The target is the lipopolysaccharide export system protein LptA from Alteromonadaceae.

Target sequence: MYKPNMIPSLKHNLLLCLLACGGAQATEGDFQQPIQVSSGSQFVDGKNKTSVFKDNVRIEQGSLLIQADEVEVIASEGKGKEVFIATGNPTTYSQLMEDGSRISASAQRIQYRVNGRQIALEGQAQFQQDNSMVKGDRIIFDMDAEQLLAEGSKQGEERVTTVFQPEEKAAGNDNQNQKEPQEP

Starting binder sequence: SSAIFHLIRLLFLAILAQAMAGAMSKEEKEDFLEWFEDVYEDFLEENPSESQKEAAESMLERVREILSQ

Backbone model:
């Protein structure tokens, strides 16, 4: 049993070349689409640089889609302290990325904070990127530390569930091909 | 990655610009555009891909149109 190794850096370079040809075109078309926000009501405060959208909020730009009951965009505390908050039952986000991967998320509350460079999913949180998925009560992305923290509920009713599919398993086989044990 | 974080930030600022444009003075629009452009430069410092750069440029062009009356 030899450990394979060091393939991530080679895959990084090859993946970049492939994405430039294929995935980039799909995401470019999306980004040229208009930004459309629909809601039942909207409050705008130009002096405090805040907007609140309520009642079946839908934000679209090409493949980017956010759906929520309420969305707040808050820039009142100045540059570098912007906050975006979406709440719903559930709030959802999805987008096709330039590398061809699909990202989706759901939670009761999604919070984006520039100060601290953090994204938080709270309440029945789920995050999926292509074949990988994480579920928990709360999922926090710390962009500075490049860390994802997932937590179950404090009472133990909701556990963290993580599914990771190695790229070699894109053929859809079961666990018979793994070289190292992944289960205890 | 980090570049994606700033793309999302640009998107939220663009949404805010679109929502607030009718409620801002010309001077406030110029200040907000300068804010948006500062964030765009922060985005460029994260070594974005060419496709990410094109996306951010498209948003910048739209925000300039929205805020130019």
């Amino acid at each position: 049993m030899y450990k394979p190794n060091m393939i991530p850096s080679l895959k990084h370079n090859l993946l970049l070349c492939l994405l430039a040809c294929g995935g980039a075109q799909a995401t470019e078309g999306d980004f040229q689409q208009p930004i459309q926000v629909s809601s039942g009501s909207q409050f705008v405060d130009g002096k405090n640089k805040t907007s609140v959208f309520k009642d079946n909020v839908r934000i679209e730009q090409g493949s980017l889609l956010i759906q929520a009951d309420e969305v707040e965009v808050i820039a009142s505390e100045g540059k570098g302290k912007e906050v975006f908050i979406a709440t719903g039952n559930p709030t959802t986000y999805s987008q096709l990325m330039e590398d061809g991967s699909r990202i989706s998320a759901s939670a009761q509350r999604i919070q984006y904070r520039v100060n601290g460079r953090q994204i938080a999913l709270e309440g029945q949180a789920q995050f999926q990127q292509d074949n990988s998925m994480v579920k928990g009560d709360r999922i926090i992305f710390d962009m500075d530390a490049e860390q994802l923290l997932a937590e179950g509920s404090k009472q133990g009713e909701e556990r963290v569930t993580t599914v990771f599919q190695p790229e070699e398993k894109a053929a859809g086989n079961d666990n018979q091909n793994q070289k190292e044990p992944q289960e205890p | 990655s980090s570049a994606i974080f700033h793309l999302i930030r640009l998107l939220f600022l663009a949404i805010l610009a679109q929502a607030m444009a009718g409620a801002m003075s010309k001077e406030e629009k110029e200040d907000f555009l300068e804010w948006f452009e500062d964030v765009y430069e922060d985005f460029l410092e994260e070594n974005p891909s060419e496709s990410q750069k094109e996306a951010a440029e498209s948003m910048l062009e739209r925000v300039r149109e929205i805020l130019s009356q």

All structures and binding outcomes here are computational estimates, and none has been measured.

The first trial, A19S/M59K, makes the starting design more likely to bind, by the model. In the binder's first helix, Ala19 only grazes target Gln42, Val44, Ser51 and Phe53, whereas serine hydrogen-bonds to Ser51. In the third helix, Met59 hardly reaches target Gln61, while lysine packs against it and forms a hydrogen bond. Both changes give a polar target residue a partner, but the pose also shifts, so neither can be credited alone. This design becomes the template, the best so far and the basis for further changes.

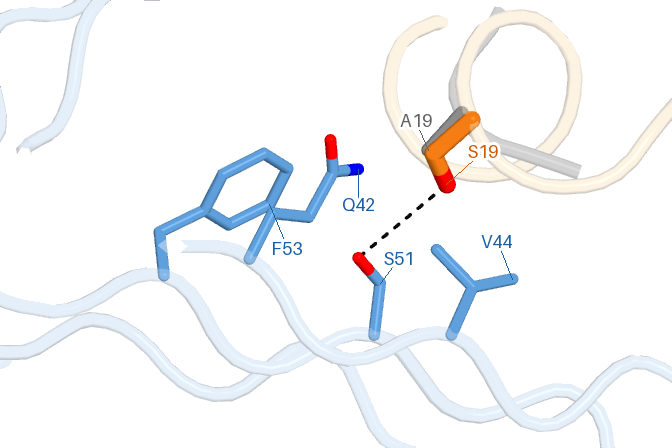
A19S beside target Gln42, Val44, Ser51 and Phe53, with the old side chain in gray, the new one in orange and target residues in blue. Dashes in these pictures mark polar contacts in a single prediction; only those that persist from model to model count as bonds in the text.

With F12Q/S19A, the model rates binding far less likely and cannot place the binder reliably. Binder Phe12, in the first helix, normally rests on target Ile66, Val73 and Phe84, a hydrophobic patch poorly suited to glutamine's amide. Ala19 cannot make the serine's hydrogen bond, but it merely restores the starting residue, so the loss of Phe12 is the likelier cause.

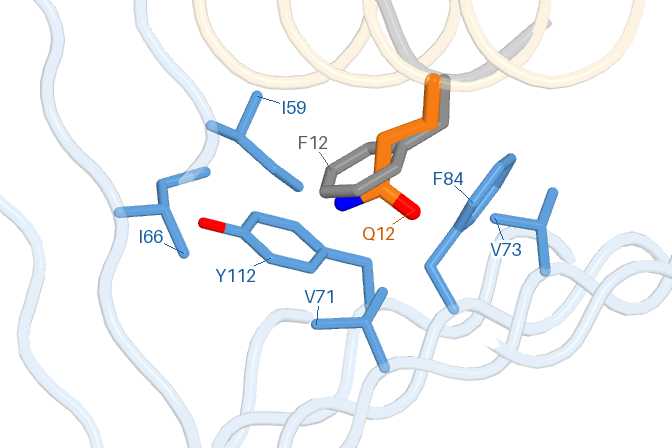
F12Q with target Ile59, Ile66, Val71, Val73, Phe84 and Tyr112.

L13E/L16V is also much less likely to bind, by the model, and yields no dependable complex. In the template's first helix, Leu13 lies just within reach of target Glu82, and Leu16 packs against target Lys49, Thr50, Ser51 and Val73. Glutamate could repel Glu82, while valine is shorter than leucine and less favorable in a helix. Either change could be responsible.

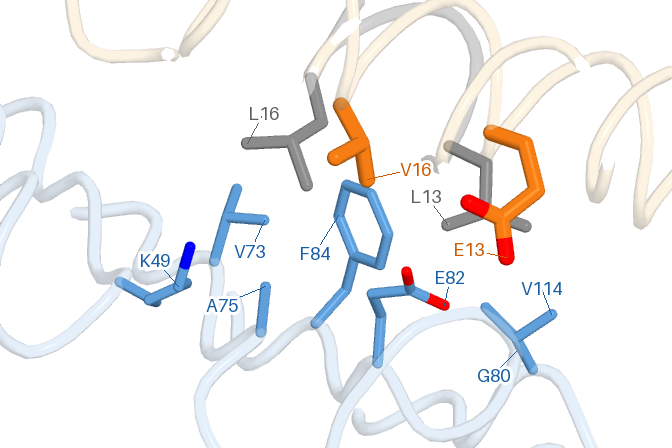
L13E/L16V with target Lys49, Val73, Glu82, Phe84 and neighboring residues.

The next trial, L11E/S19L, sharply lowers the predicted likelihood of binding, and the binder's placement becomes uncertain. Binder Leu11, in the first helix, sits against target Ile35 and Leu64, where a carboxylate would probably be costly to bury. Leu19 meanwhile removes the hydroxyl that bonds to target Ser51.

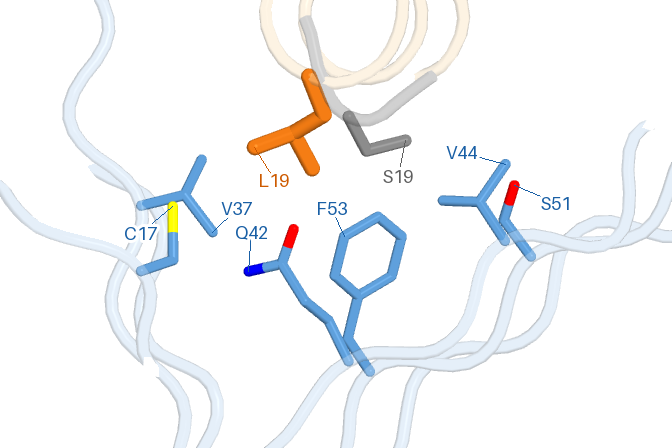
S19L with target Val37, Gln42, Val44, Ser51 and Phe53.

F5K/Q18E leaves the design far less likely to bind in the model. Binder Phe5, early in the first helix, packs against target Tyr112, Ile119, Phe141 and Met143 and makes a backbone hydrogen bond with Tyr112. In a shifted pose, lysine loses these contacts and forms a salt bridge with target Asp144, but also lies near the like-charged Arg117. Binder Gln18 only brushes target Ile35, and glutamate finds no lasting partner. The lost aromatic packing seems the larger cost.

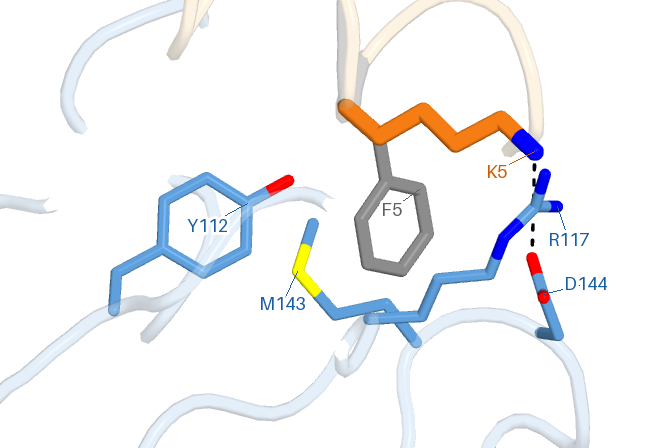
F5K with target Tyr112, Arg117, Met143 and Asp144, the old binder being laid onto the new pose.

By the model, A23Q/S51R is more likely to bind than the template. Binder Ala23, in the first helix, scarcely meets target Gly46, whereas glutamine packs against Val44 and Gly46 and hydrogen-bonds to their backbone. In the binder's third helix, Arg51 keeps the serine's contact with target Glu98 and also reaches Phe31. Binder Ser19 now bonds to target Gln42. Longer polar side chains appear to extend the interface at its edges, and both changes enter the template.

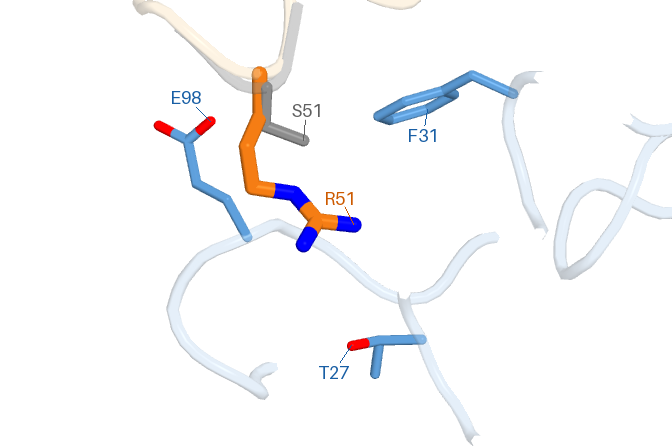
S51R with target Thr27, Phe31 and Glu98.

I4H/A55G leaves the predicted likelihood of binding essentially unchanged. Near the start of the first helix, binder Ile4 makes marginal contact with target Met97, while histidine packs against Phe31 and Met97 and hydrogen-bonds to Tyr93 and Gln95. In the third helix, Gly55 gives up most of the alanine's contact with target Phe31, and binder Phe5 also loses its packing on target Tyr112. Gains and losses may cancel, and the template is retained.

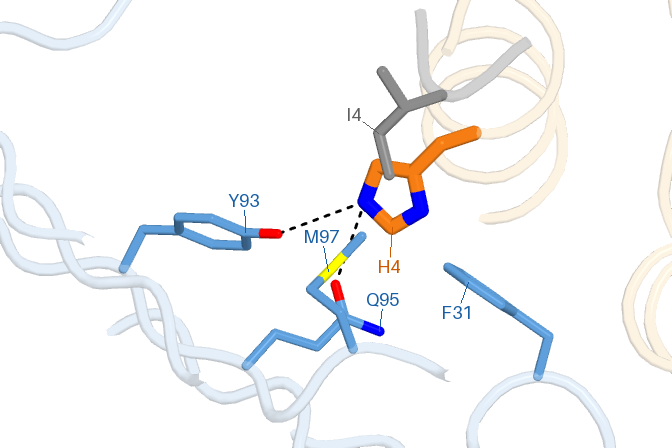
I4H with target Phe31, Tyr93, Gln95 and Met97.

For F12V/A14L/R51A, the model finds binding much less likely. Binder Val12 still reaches target Phe84 and picks up Tyr112, but loses Val73. Leu14, in the first helix, packs against target Ile35 more fully than alanine does, while Ala51 keeps target Glu98 but no longer reaches Phe31. A plausible reading is that valine underfills the site of the phenylalanine ring, although the other changes may contribute.

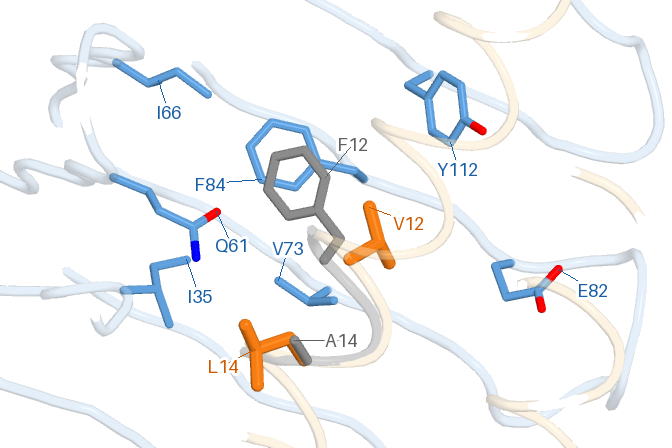
F12V/A14L with target Ile35, Ile66, Val73, Phe84, Tyr112 and neighboring residues.

S19L/S58P is less likely to bind, by the model. Binder Leu19 packs against target Val44 and Phe53 but cannot hydrogen-bond to Gln42, and nearby binder Leu16 loses contact with target Lys49 and Ser51. In the third helix, Ser58 packs against target Phe31 and bonds to its backbone; proline touches Gln32 instead and may distort the helix. Because Leu19 permits a modelled complex here, the more severe result with L11E/S19L may owe much to Glu11, though the templates differ.

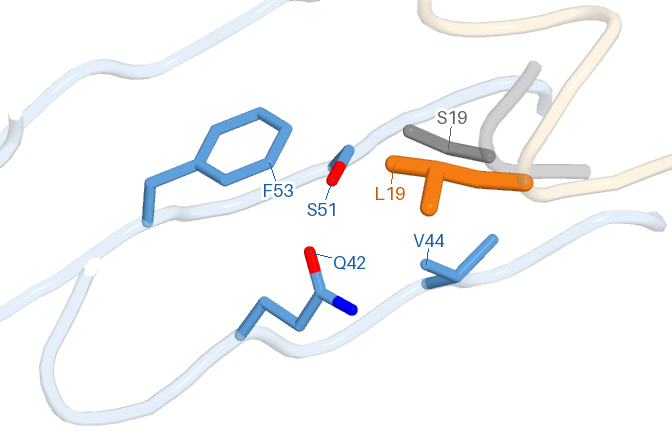
S19L with target Gln42, Val44, Ser51 and Phe53.

A large drop in the modelled likelihood of binding follows F5N/K59A. Binder Asn5 hydrogen-bonds to target Tyr112 and touches Arg117 and Met143, but lacks the ring's packing against Tyr112, Ile119 and Phe141. Binder Ala59 contacts target Phe31 but forfeits the hydrogen bond to Gln61. As with lysine, polar contacts at position 5 seem a poor substitute for hydrophobic packing, though the loss of Lys59 may add to the effect.

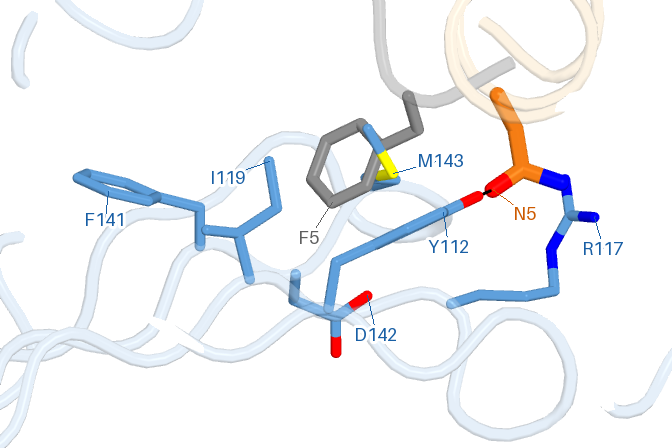
F5N with target Tyr112, Arg117, Ile119, Phe141, Asp142 and Met143.

The trial L11M/M20I/A55G makes binding more likely, according to the model. Binder Met11 keeps the leucine's contacts with target Ile35 and Leu64 and extends to Ile59 and Gln61. Further along the first helix, Ile20 adds target Val44 to the methionine's contacts with Gly46 and Lys49. Gly55 again draws back from target Phe31, against which binder Ile4, Leu7 and Ile8 now pack. Since A55G brought no net gain alongside I4H, the broader hydrophobic packing at positions 11 and 20 is a plausible source of the improvement. All three changes are carried into the template.

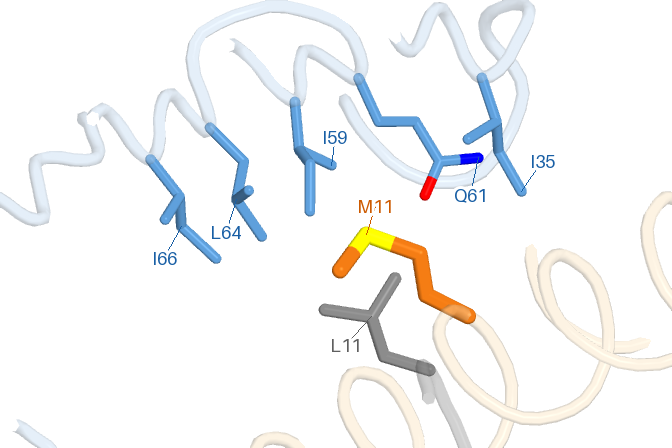
L11M with target Ile35, Ile59, Gln61, Leu64 and Ile66.

The model judges F12I/W35Q far less likely to bind. Binder Ile12 keeps target Val73 and Phe84 and adds Tyr112, but loses Ile66. In the second helix, binder Trp35 lies across target Lys49, Ala75, Gly78, Lys79 and Glu82 and hydrogen-bonds to Glu82. Glutamine preserves that bond and adds one to the Gly78 backbone, yet packs only against Lys79. Both changes remove a large ring, and the remaining hydrogen bonds apparently cannot compensate.

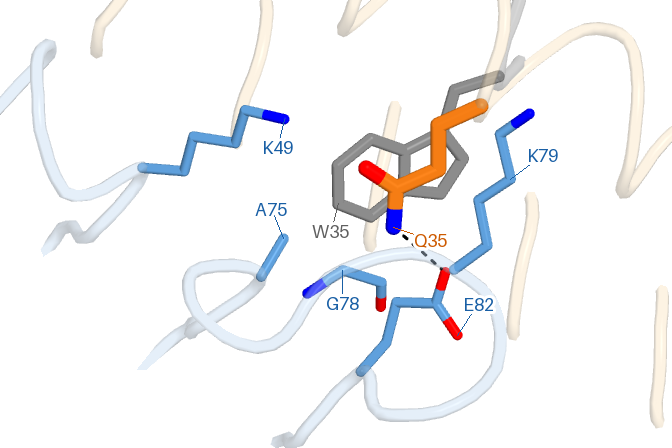
W35Q with target Lys49, Ala75, Gly78, Lys79 and Glu82.

With F12L/L13P, predicted binding again becomes much less likely, and no reliable pose emerges. Leucine replaces the binder ring that packs against target Ile66, Val73 and Phe84. Proline displaces binder Leu13 from beside target Glu82 and probably disrupts the main binding helix, so the result says little about Leu12 alone.

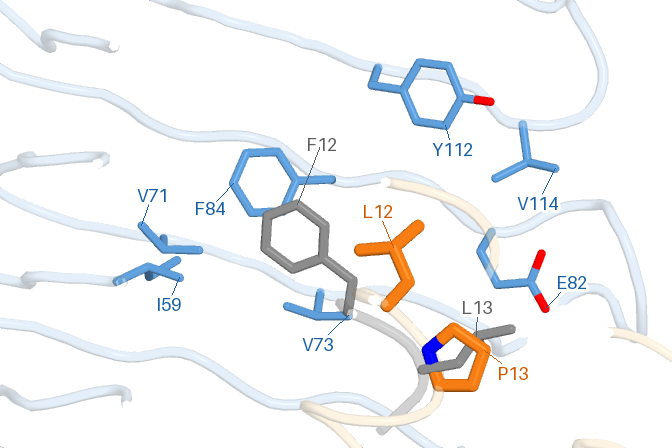
F12L/L13P with target Val73, Glu82, Phe84, Tyr112 and neighboring residues.

I4H/S49T/E54K is about as likely to bind as the template, by the model. Binder His4 keeps the isoleucine's packing on target Phe31 and Met97 and adds a hydrogen bond to Gln95. In a binder loop, Thr49 retains the serine's bond to target Glu98 and also packs against it. In the third helix, Lys54 still touches target Gln32 but loses the glutamate's hydrogen bond. These exchanges may offset one another, and the template stays as it is.

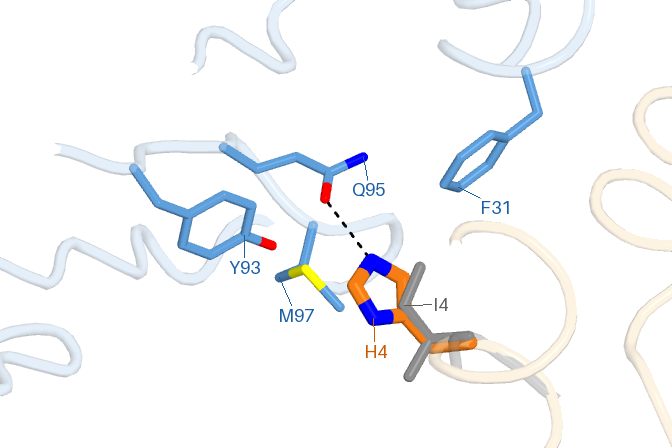
I4H with target Phe31, Tyr93, Gln95 and Met97.

S1V/S2Y lowers the likelihood of binding in the model. At the binder's N-terminus, Ser1 lightly touches target Glu146, and valine makes no consistent contact. Tyr2 packs against target Phe141 and Glu146, whereas Ser2 only skims Met143. The contacts do not explain the decline.

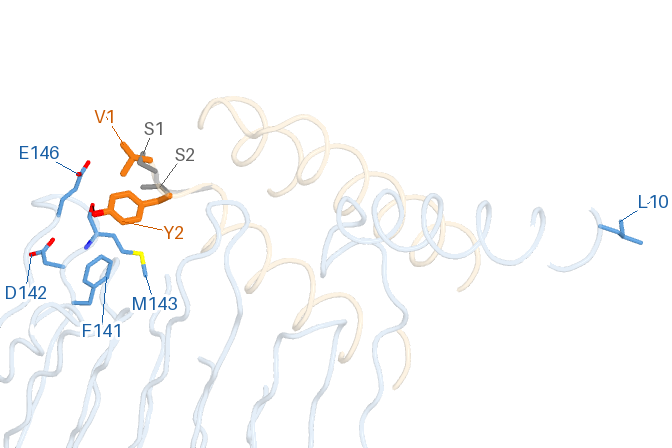
S1V/S2Y with target Phe141, Asp142, Met143 and Glu146.

The best design overall carries L11M/A19S/M20I/A23Q/S51R/A55G/M59K. By the model, it is far more likely to bind than the starting design, and its interface is predicted with confidence.

Final binder sequence: SSAIFHLIRLMFLAILAQSIAGQMSKEEKEDFLEWFEDVYEDFLEENPSERQKEGAESKLERVREILSQ

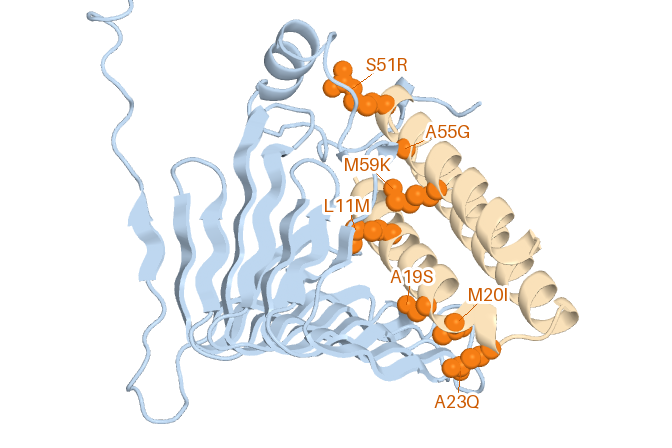
The final complex, with the target in pale blue, the binder in pale orange and the side chains that differ from the start as orange spheres.

For this target, the predictions favor a helix that lays a hydrophobic face across LptA's strands. That face has phenylalanine at binder position 5, against target Ile119 and Met143, and at position 12, against target Ile66, Val73 and Phe84. Binder Met11, Ile15, Leu16 and Ile20 continue the packing over target Ile35, Val37, Val44, Phe53, Ile59, Leu64 and Val73, while Ile4, Leu7 and Ile8 gather on target Phe31. From the second helix, a broad ring at position 35 covers the target surface around Ala75 and Lys79.

Around this core, the predictions favor polar side chains that reach a partner: binder Ser19 to target Gln42, Gln23 to the target's Gly46 backbone, Arg51 to target Glu98 and Lys59 to target Gln61. Salt bridges from binder Arg9 to target Glu82 and from binder Asp38 to target Lys79 appear in both the starting and final designs, but are untested.

Since every trial combines changes, preferences at single positions remain inferences. On that basis, the predictions argue against smaller or polar replacements for binder Phe5, Phe12 and Trp35, acidic residues at 11 or 13, shortening Leu16, leucine at 19, proline within the helices and bulkier residues at the N-terminus.